# Nanobody mutations against an Actinomycetota MoaD/ThiS family protein

The nanobody covered a mixed surface on a MoaD/ThiS family protein from Actinomycetota: an acidic helix face beside a largely hydrophobic patch, edged by loops. The structures and binding outcomes described here were all predictions, with no experimental measurements behind them.

Target sequence: MARVSVKLPVGMTTADGRREVECDAATVGEALEQAVVVEPRLKPRIFRDDGRMWAGVFLNGRNINAREGLATVLEDGDTMKVVPPISGG

Starting nanobody: QVQLQESGGGLVQAGDSLRLSCTTSGSFFFYLTMGWFRQAPGEEREFGASINAKGATYYADSVKGRFTISRDNAKNTVYLQMNSLKAEDTAVYYCAAGYGSPTRDESDYKYWGQGTQVTVSS

The two are predicted to dock like this:
Amino acid sequence: MARVSVKLPVGMTTADGRREVECDAATVGEALEQAVVVEPRLKPRIFRDDGRMWAGVFLNGRNINAREGLATVLEDGDTMKVVPPISGG
Amino acid sequence: QVQLQESGGGLVQAGDSLRLSCTTSGSFFFYLTMGWFRQAPGEEREFGASINAKGATYYADSVKGRFTISRDNAKNTVYLQMNSLKAEDTAVYYCAAGYGSPTRDESDYKYWGQGTQVTVSS
């Protein structure tokens, strides 16, 4: 388990006005699951209707697709960022 | 919170078939590796079968050729078809889920169901 932050897409804040969600998770996928529970509006920003992911997910500035995707292992103090698609959608 | 619910356990005769189901309530089923583990009384929990997000399957030697794991992404459900059951298959069967690459190690599975009892009499 690692303590990490998930930065919300531009223009989205939690109910208490924060721009990120703090998570205790071992992998990127687990952290995103916790973030979606806290902020359900993230789900359509991350996933298409068929369940496939269309958002970019970055760990410390690097796209997780360059690593193990959702299985990418987290470390304490890691910062994640969710970047929804800009066009085509 | 991914939550897993097993069903389909019961009492059967040796040689019979039984199908277990595990339904997932989380949002991320499409990307999860799903597994079935089992634990007989007084034994350590052991790997049975797994299926990754891309549909690749893995089996313990003790069940290979008799058990088939499958998934239905539209229903967020994983199945374990158990054929040619033996008394040695008697156990509590657990559904498990995780985001790991290794599929046989139970420490790679974060989410677990409560289990369903399978009893095979001779």

Residues are numbered sequentially along each chain, not by an antibody scheme. At the start, the binder's CDR1 covered the hydrophobic patch, with Phe28 and Tyr31 both against target Phe47. From CDR3, Tyr99, Lys110 and Tyr111 met the target helix around Glu30 and Glu33. Each round was built on and compared with the reference, meaning the best design so far.

## 1. p.Lys110Arg

The CDR3 mutation p.Lys110Arg was predicted to leave binding about the same and was not kept. Arginine lay against target Glu30, as lysine had, and added a salt bridge. The cost of stripping water from the charges may have offset their attraction.

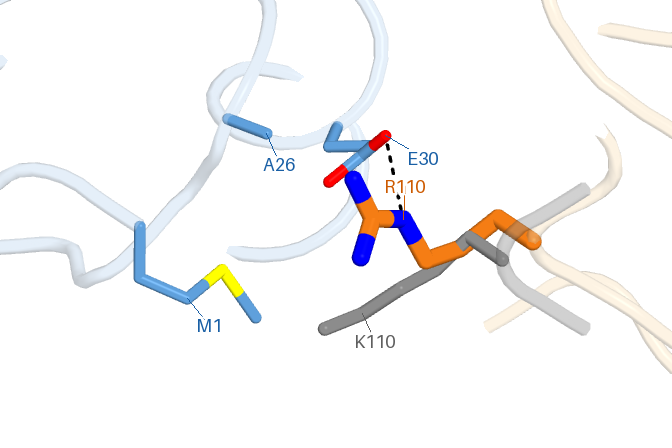
Binder p.Lys110Arg near target Met1, Ala26 and Glu30, with the old side chain gray, the new one orange and target residues blue. Throughout, dashed lines are the polar contacts of just the one model drawn; the text follows the consensus of the predictions, so the two can differ.

## 2. p.Tyr99Gln

Also in CDR3, p.Tyr99Gln was expected to hurt binding severely, so the reference stood. Tyrosine had touched target Gly29, Glu30, Glu33 and Leu70 and hydrogen-bonded to Glu33. The variant could not be placed reliably. Glutamine can form hydrogen bonds, but probably could not replace the ring's broad surface.

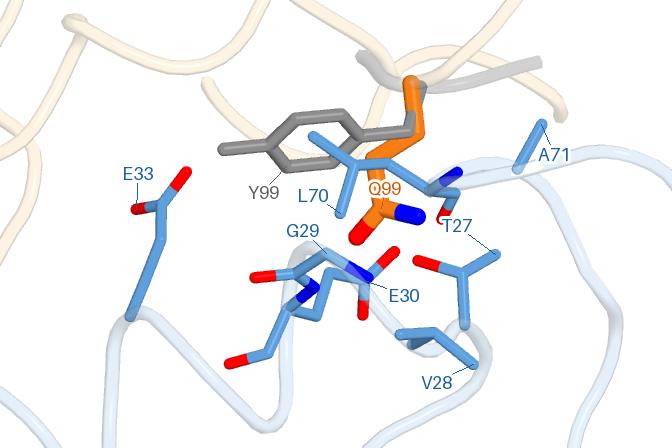
Binder p.Tyr99Gln, overlaid on the earlier pose, with target Gly29, Glu30, Glu33 and Leu70.

## 3. p.Tyr31Phe, p.Tyr99Ser and p.Tyr111Trp

Together, p.Tyr31Phe in CDR1 and p.Tyr99Ser and p.Tyr111Trp in CDR3 were predicted to impair binding greatly and were discarded. In the reference, Tyr31 hydrogen-bonded to the backbone of target Met53, and the other two tyrosines to target Glu33. No dependable complex emerged, and the damage could not be assigned to any one mutation.

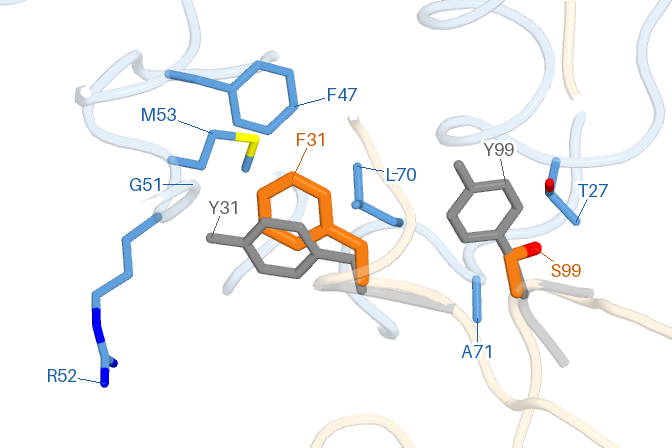
Binder p.Tyr31Phe and p.Tyr99Ser, overlaid on the earlier pose, with target Phe47, Arg52, Met53 and Leu70.

## 4. p.Phe30Gly, p.Leu32Phe and p.Tyr111Val

Combining p.Phe30Gly and p.Leu32Phe in CDR1 with p.Tyr111Val in CDR3 was expected to hurt binding badly, and none was kept. The set removed the rings resting on target Arg52 and Glu33 and enlarged binder Leu32, which had only grazed Glu33. Lost packing or added bulk could have been responsible, but the variant's placement was too uncertain to tell.

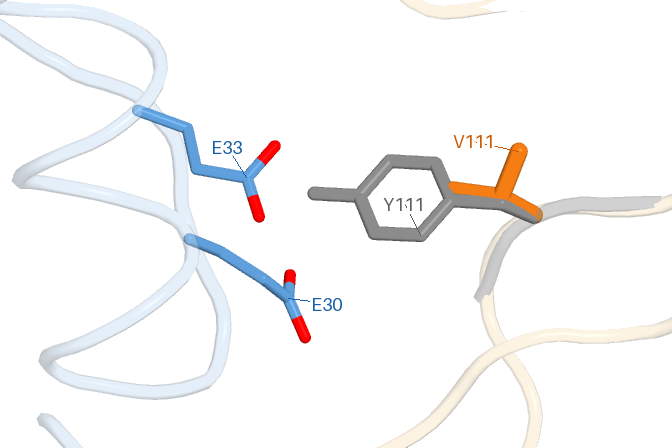
Binder p.Tyr111Val, overlaid on the earlier pose, with target Glu30 and Glu33.

## 5. p.Tyr111His

In CDR3, p.Tyr111His was predicted to improve binding, giving a new reference. Histidine preserved both the packing and the hydrogen bond with target Glu33. Its smaller ring may have fitted better beside the carboxylate, although the unchanged contacts did not explain the gain.

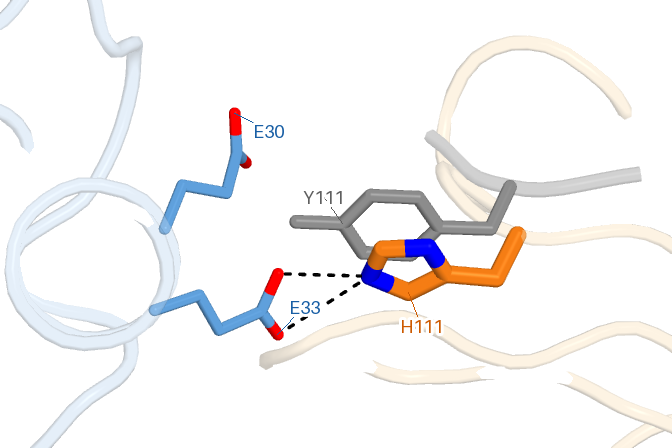
Binder p.Tyr111His beside target Glu30 and Glu33.

## 6. p.Phe30Leu

The CDR1 mutation p.Phe30Leu was expected to help binding and was carried forward. Phenylalanine had rested on target Arg52, whereas leucine reached Gly51 as well. A branched aliphatic side chain may have followed this loop more closely than a flat ring.

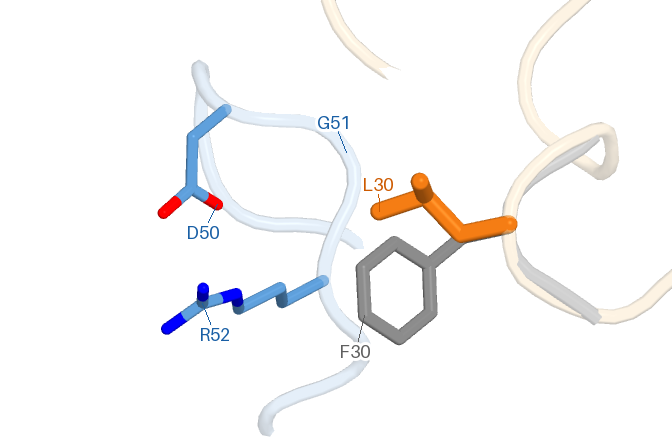
Binder p.Phe30Leu beside target Asp50, Gly51 and Arg52.

## 7. p.Tyr99Phe

Removing a CDR3 hydroxyl through p.Tyr99Phe was predicted to impair binding, so tyrosine stayed. The ring kept most of its packing but lost the hydrogen bond to target Glu33 and the contact with target Ala71. Binder Val2 also parted from Glu33. The hydroxyl probably helped to seat the binder on the helix.

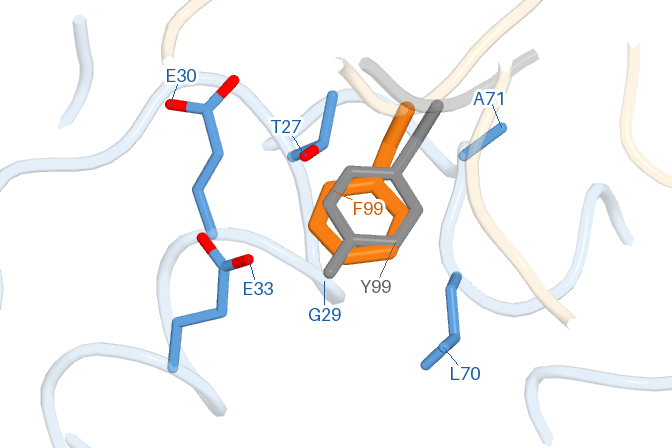
Binder p.Tyr99Phe with target Gly29, Glu30, Glu33, Leu70 and Ala71.

## 8. p.Pro102Ser

With p.Pro102Ser in CDR3, predicted binding hardly moved, and the reference was retained. Neither residue made lasting contact with the target, which may explain the tolerance. Binder Tyr99 lost its contact with target Ala71, suggesting that this contact alone mattered little.

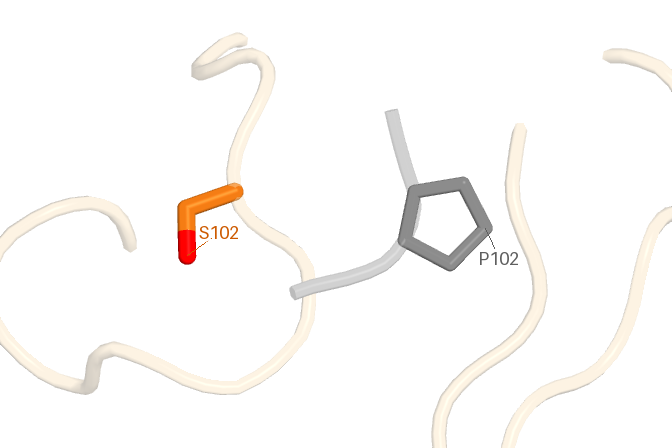
Binder p.Pro102Ser, with the old binder overlaid on the new pose and no target residue near enough to draw.

## 9. p.Phe28Ile

The CDR1 mutation p.Phe28Ile was expected to hurt binding sharply and was dropped. Phenylalanine had bridged Leu32 and Glu33 on the target helix and Phe47 in a target loop. With isoleucine, no reliable binding arrangement was found. Hydrophobicity alone seemed insufficient here, perhaps because the site needed the ring's reach and shape.

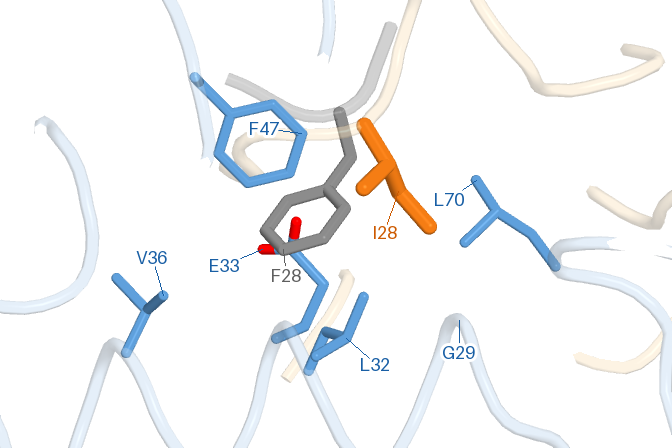
Binder p.Phe28Ile among target Leu32, Glu33, Val36 and Phe47.

## 10. p.Gly100Ile

Adding a CDR3 side chain through p.Gly100Ile was predicted to improve binding, and the variant became the reference. Glycine had only brushed target Ala71, while isoleucine settled against target Thr27. The gain plausibly came from extra buried surface, a less flexible loop, or both.

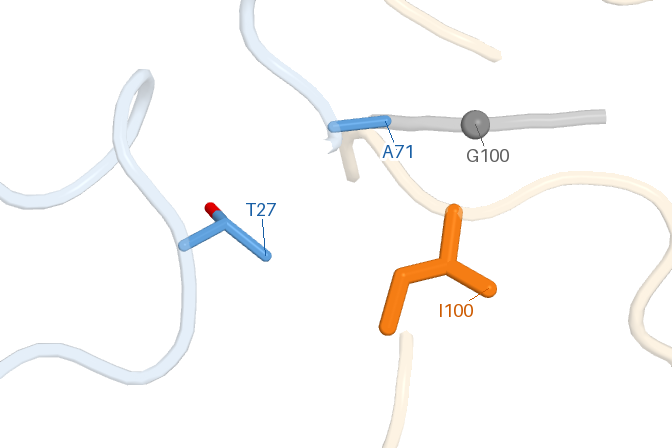
Binder p.Gly100Ile with target Thr27 and Ala71.

## 11. p.Tyr99Phe

Now next to binder Ile100, p.Tyr99Phe was again expected to hurt binding and was not kept. Phe99 gained a backbone hydrogen bond to target Thr27 but lost the bond to Glu33 and the contact with Ala71. The new bond apparently did not compensate for the missing hydroxyl.

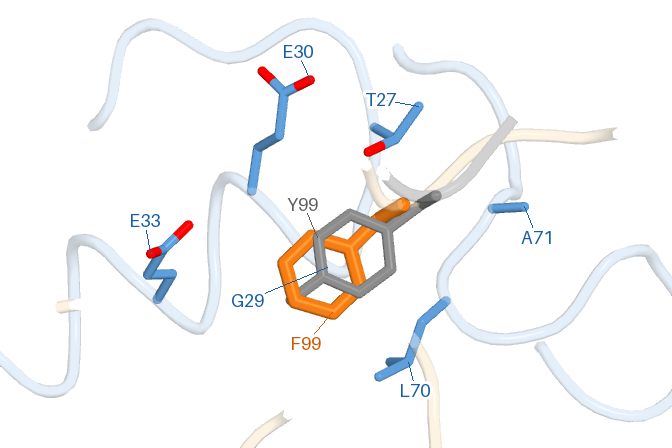
Binder p.Tyr99Phe with target Thr27, Glu33, Leu70 and Ala71.

## 12. p.Asn52Asp, p.Pro102Asn and p.Lys110Ser

As a set, p.Asn52Asp in CDR2 with p.Pro102Asn and p.Lys110Ser in CDR3 was predicted to improve binding, and all three entered the reference. Binder positions 52 and 102 had no persistent target contact before or after. Ser110 stayed against target Glu30 and added a hydrogen bond, as a hydroxyl readily does with a carboxylate. That bond may have contributed, but no variant separated it from indirect effects of the other mutations.

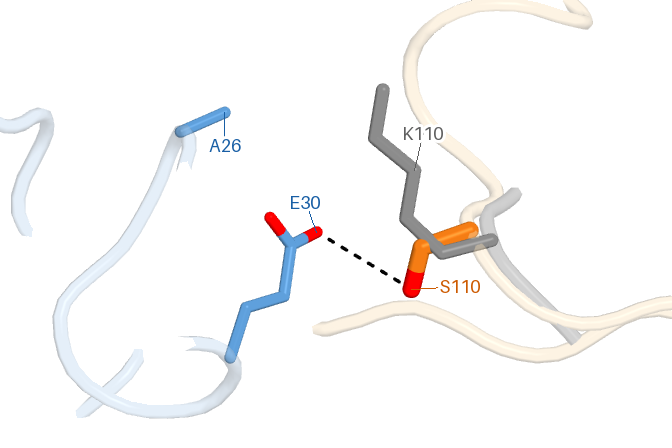
Binder p.Lys110Ser with target Ala26 and Glu30.

## 13. p.His111Tyr

The CDR3 reversion p.His111Tyr was predicted to impair binding greatly, so histidine remained. Tyrosine still hydrogen-bonded to target Glu33 and also touched Glu30, but binder Val2 lost its contact with Glu33. The larger ring may have displaced the binder's N-terminus, though the contacts did not explain so large a loss.

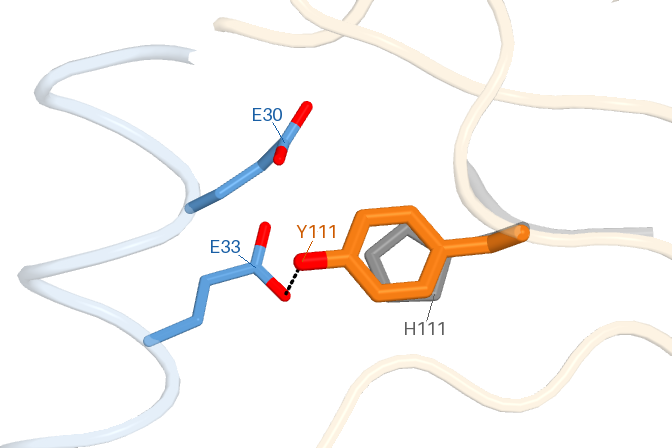
Binder p.His111Tyr beside target Glu30 and Glu33.

## 14. p.Tyr99Phe

On the reference carrying Ser110, p.Tyr99Phe was expected to hurt binding severely and was rejected. Position 99 again lost its hydrogen bond to target Glu33 and its contact with Ala71. This time the bond from binder Ser110 to target Glu30 vanished too. The heavier penalty suggested that Tyr99 helped hold other parts of CDR3 in place.

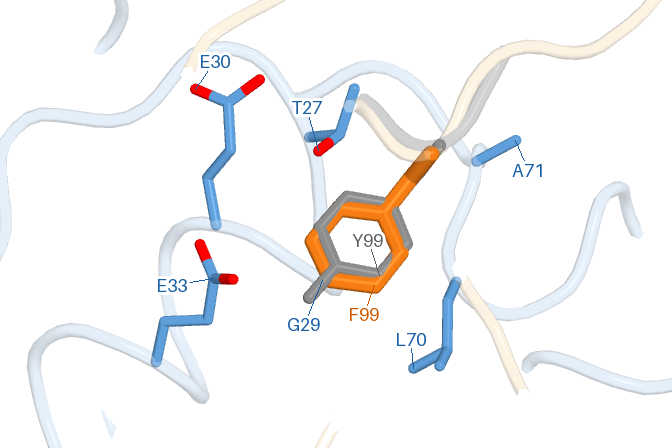
Binder p.Tyr99Phe with target Glu30, Glu33, Leu70 and Ala71.

## 15. p.Tyr31Val

In CDR1, p.Tyr31Val was predicted to impair binding and was not adopted. Valine kept only the contact with target Leu70, giving up Phe47, Arg52 and Met53, including the hydrogen bond to the Met53 backbone. Binder Ile100 also came away from target Thr27. Valine lacks a hydroxyl and was probably too short to span this patch.

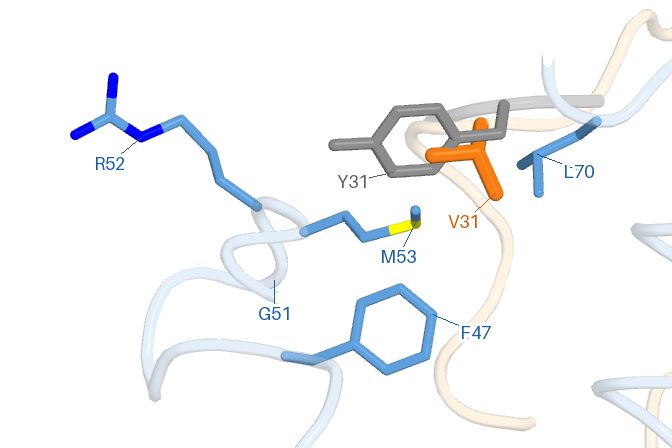
Binder p.Tyr31Val with target Phe47, Arg52, Met53 and Leu70.

## 16. p.Tyr58Asn, p.Ile100Leu and p.Ser110Arg

The combination of p.Tyr58Asn in CDR2 with p.Ile100Leu and p.Ser110Arg in CDR3 was expected to make little difference to binding, and the reference stood. Position 58 had no stable target contact either way, and Leu100 still met target Thr27. Arg110 replaced serine's hydrogen bond to target Glu30 with a salt bridge, while binder Gln1 lost touch with target Val37. The mutations may each have been neutral, or their effects may have cancelled.

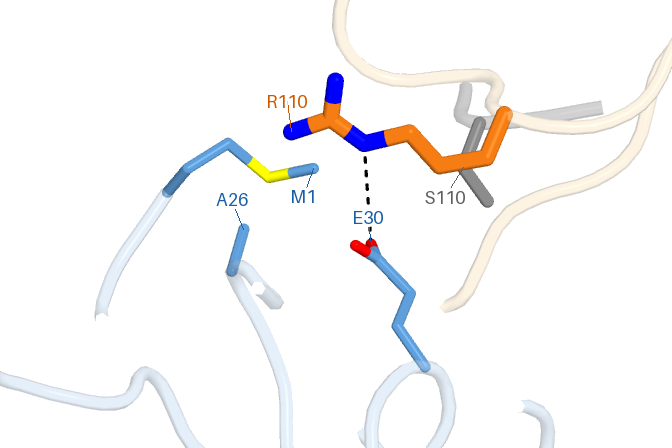
Binder p.Ser110Arg near target Met1, Ala26 and Glu30.

## The final design

The best design came from round 12 and was predicted to bind far better than the start. It carried p.Phe30Leu, p.Asn52Asp, p.Gly100Ile, p.Pro102Asn, p.Lys110Ser and p.Tyr111His.

Final nanobody: QVQLQESGGGLVQAGDSLRLSCTTSGSFFLYLTMGWFRQAPGEEREFGASIDAKGATYYADSVKGRFTISRDNAKNTVYLQMNSLKAEDTAVYYCAAGYISNTRDESDYSHWGQGTQVTVSS

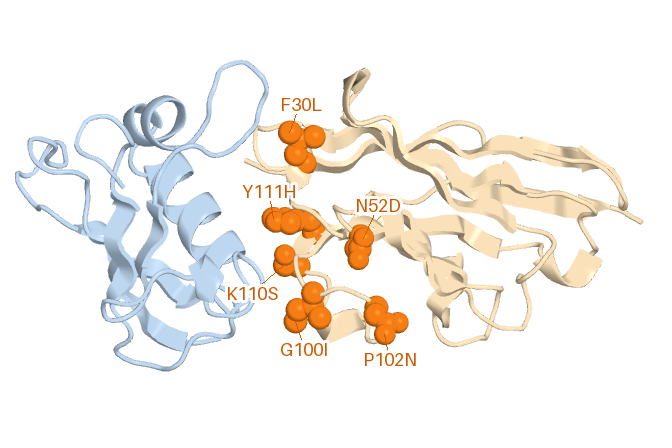
The whole final complex, with the target pale blue, the binder pale orange and side chains that differ from the start as orange spheres.

## What this target wants from a binder

The predictions favored three aromatic anchors on the binder: Phe28 against target Leu32, Glu33 and Phe47; Tyr31 across the hydrophobic patch, bonded to the target Met53 backbone; and Tyr99 on the helix, bonded to target Glu33. At binder position 111, they preferred histidine to tyrosine as another partner for Glu33.

Around these anchors, they favored aliphatic side chains, with binder Leu30 on target Gly51 and Arg52 and binder Ile100 on target Thr27. Binder position 110 accepted serine, lysine or arginine opposite target Glu30, with no clear reward for a salt bridge. The changes to avoid, by these predictions, were exchanging the rings at binder positions 28 and 31 for smaller branched side chains, restoring tyrosine at 111, and replacing Tyr99, even with phenylalanine.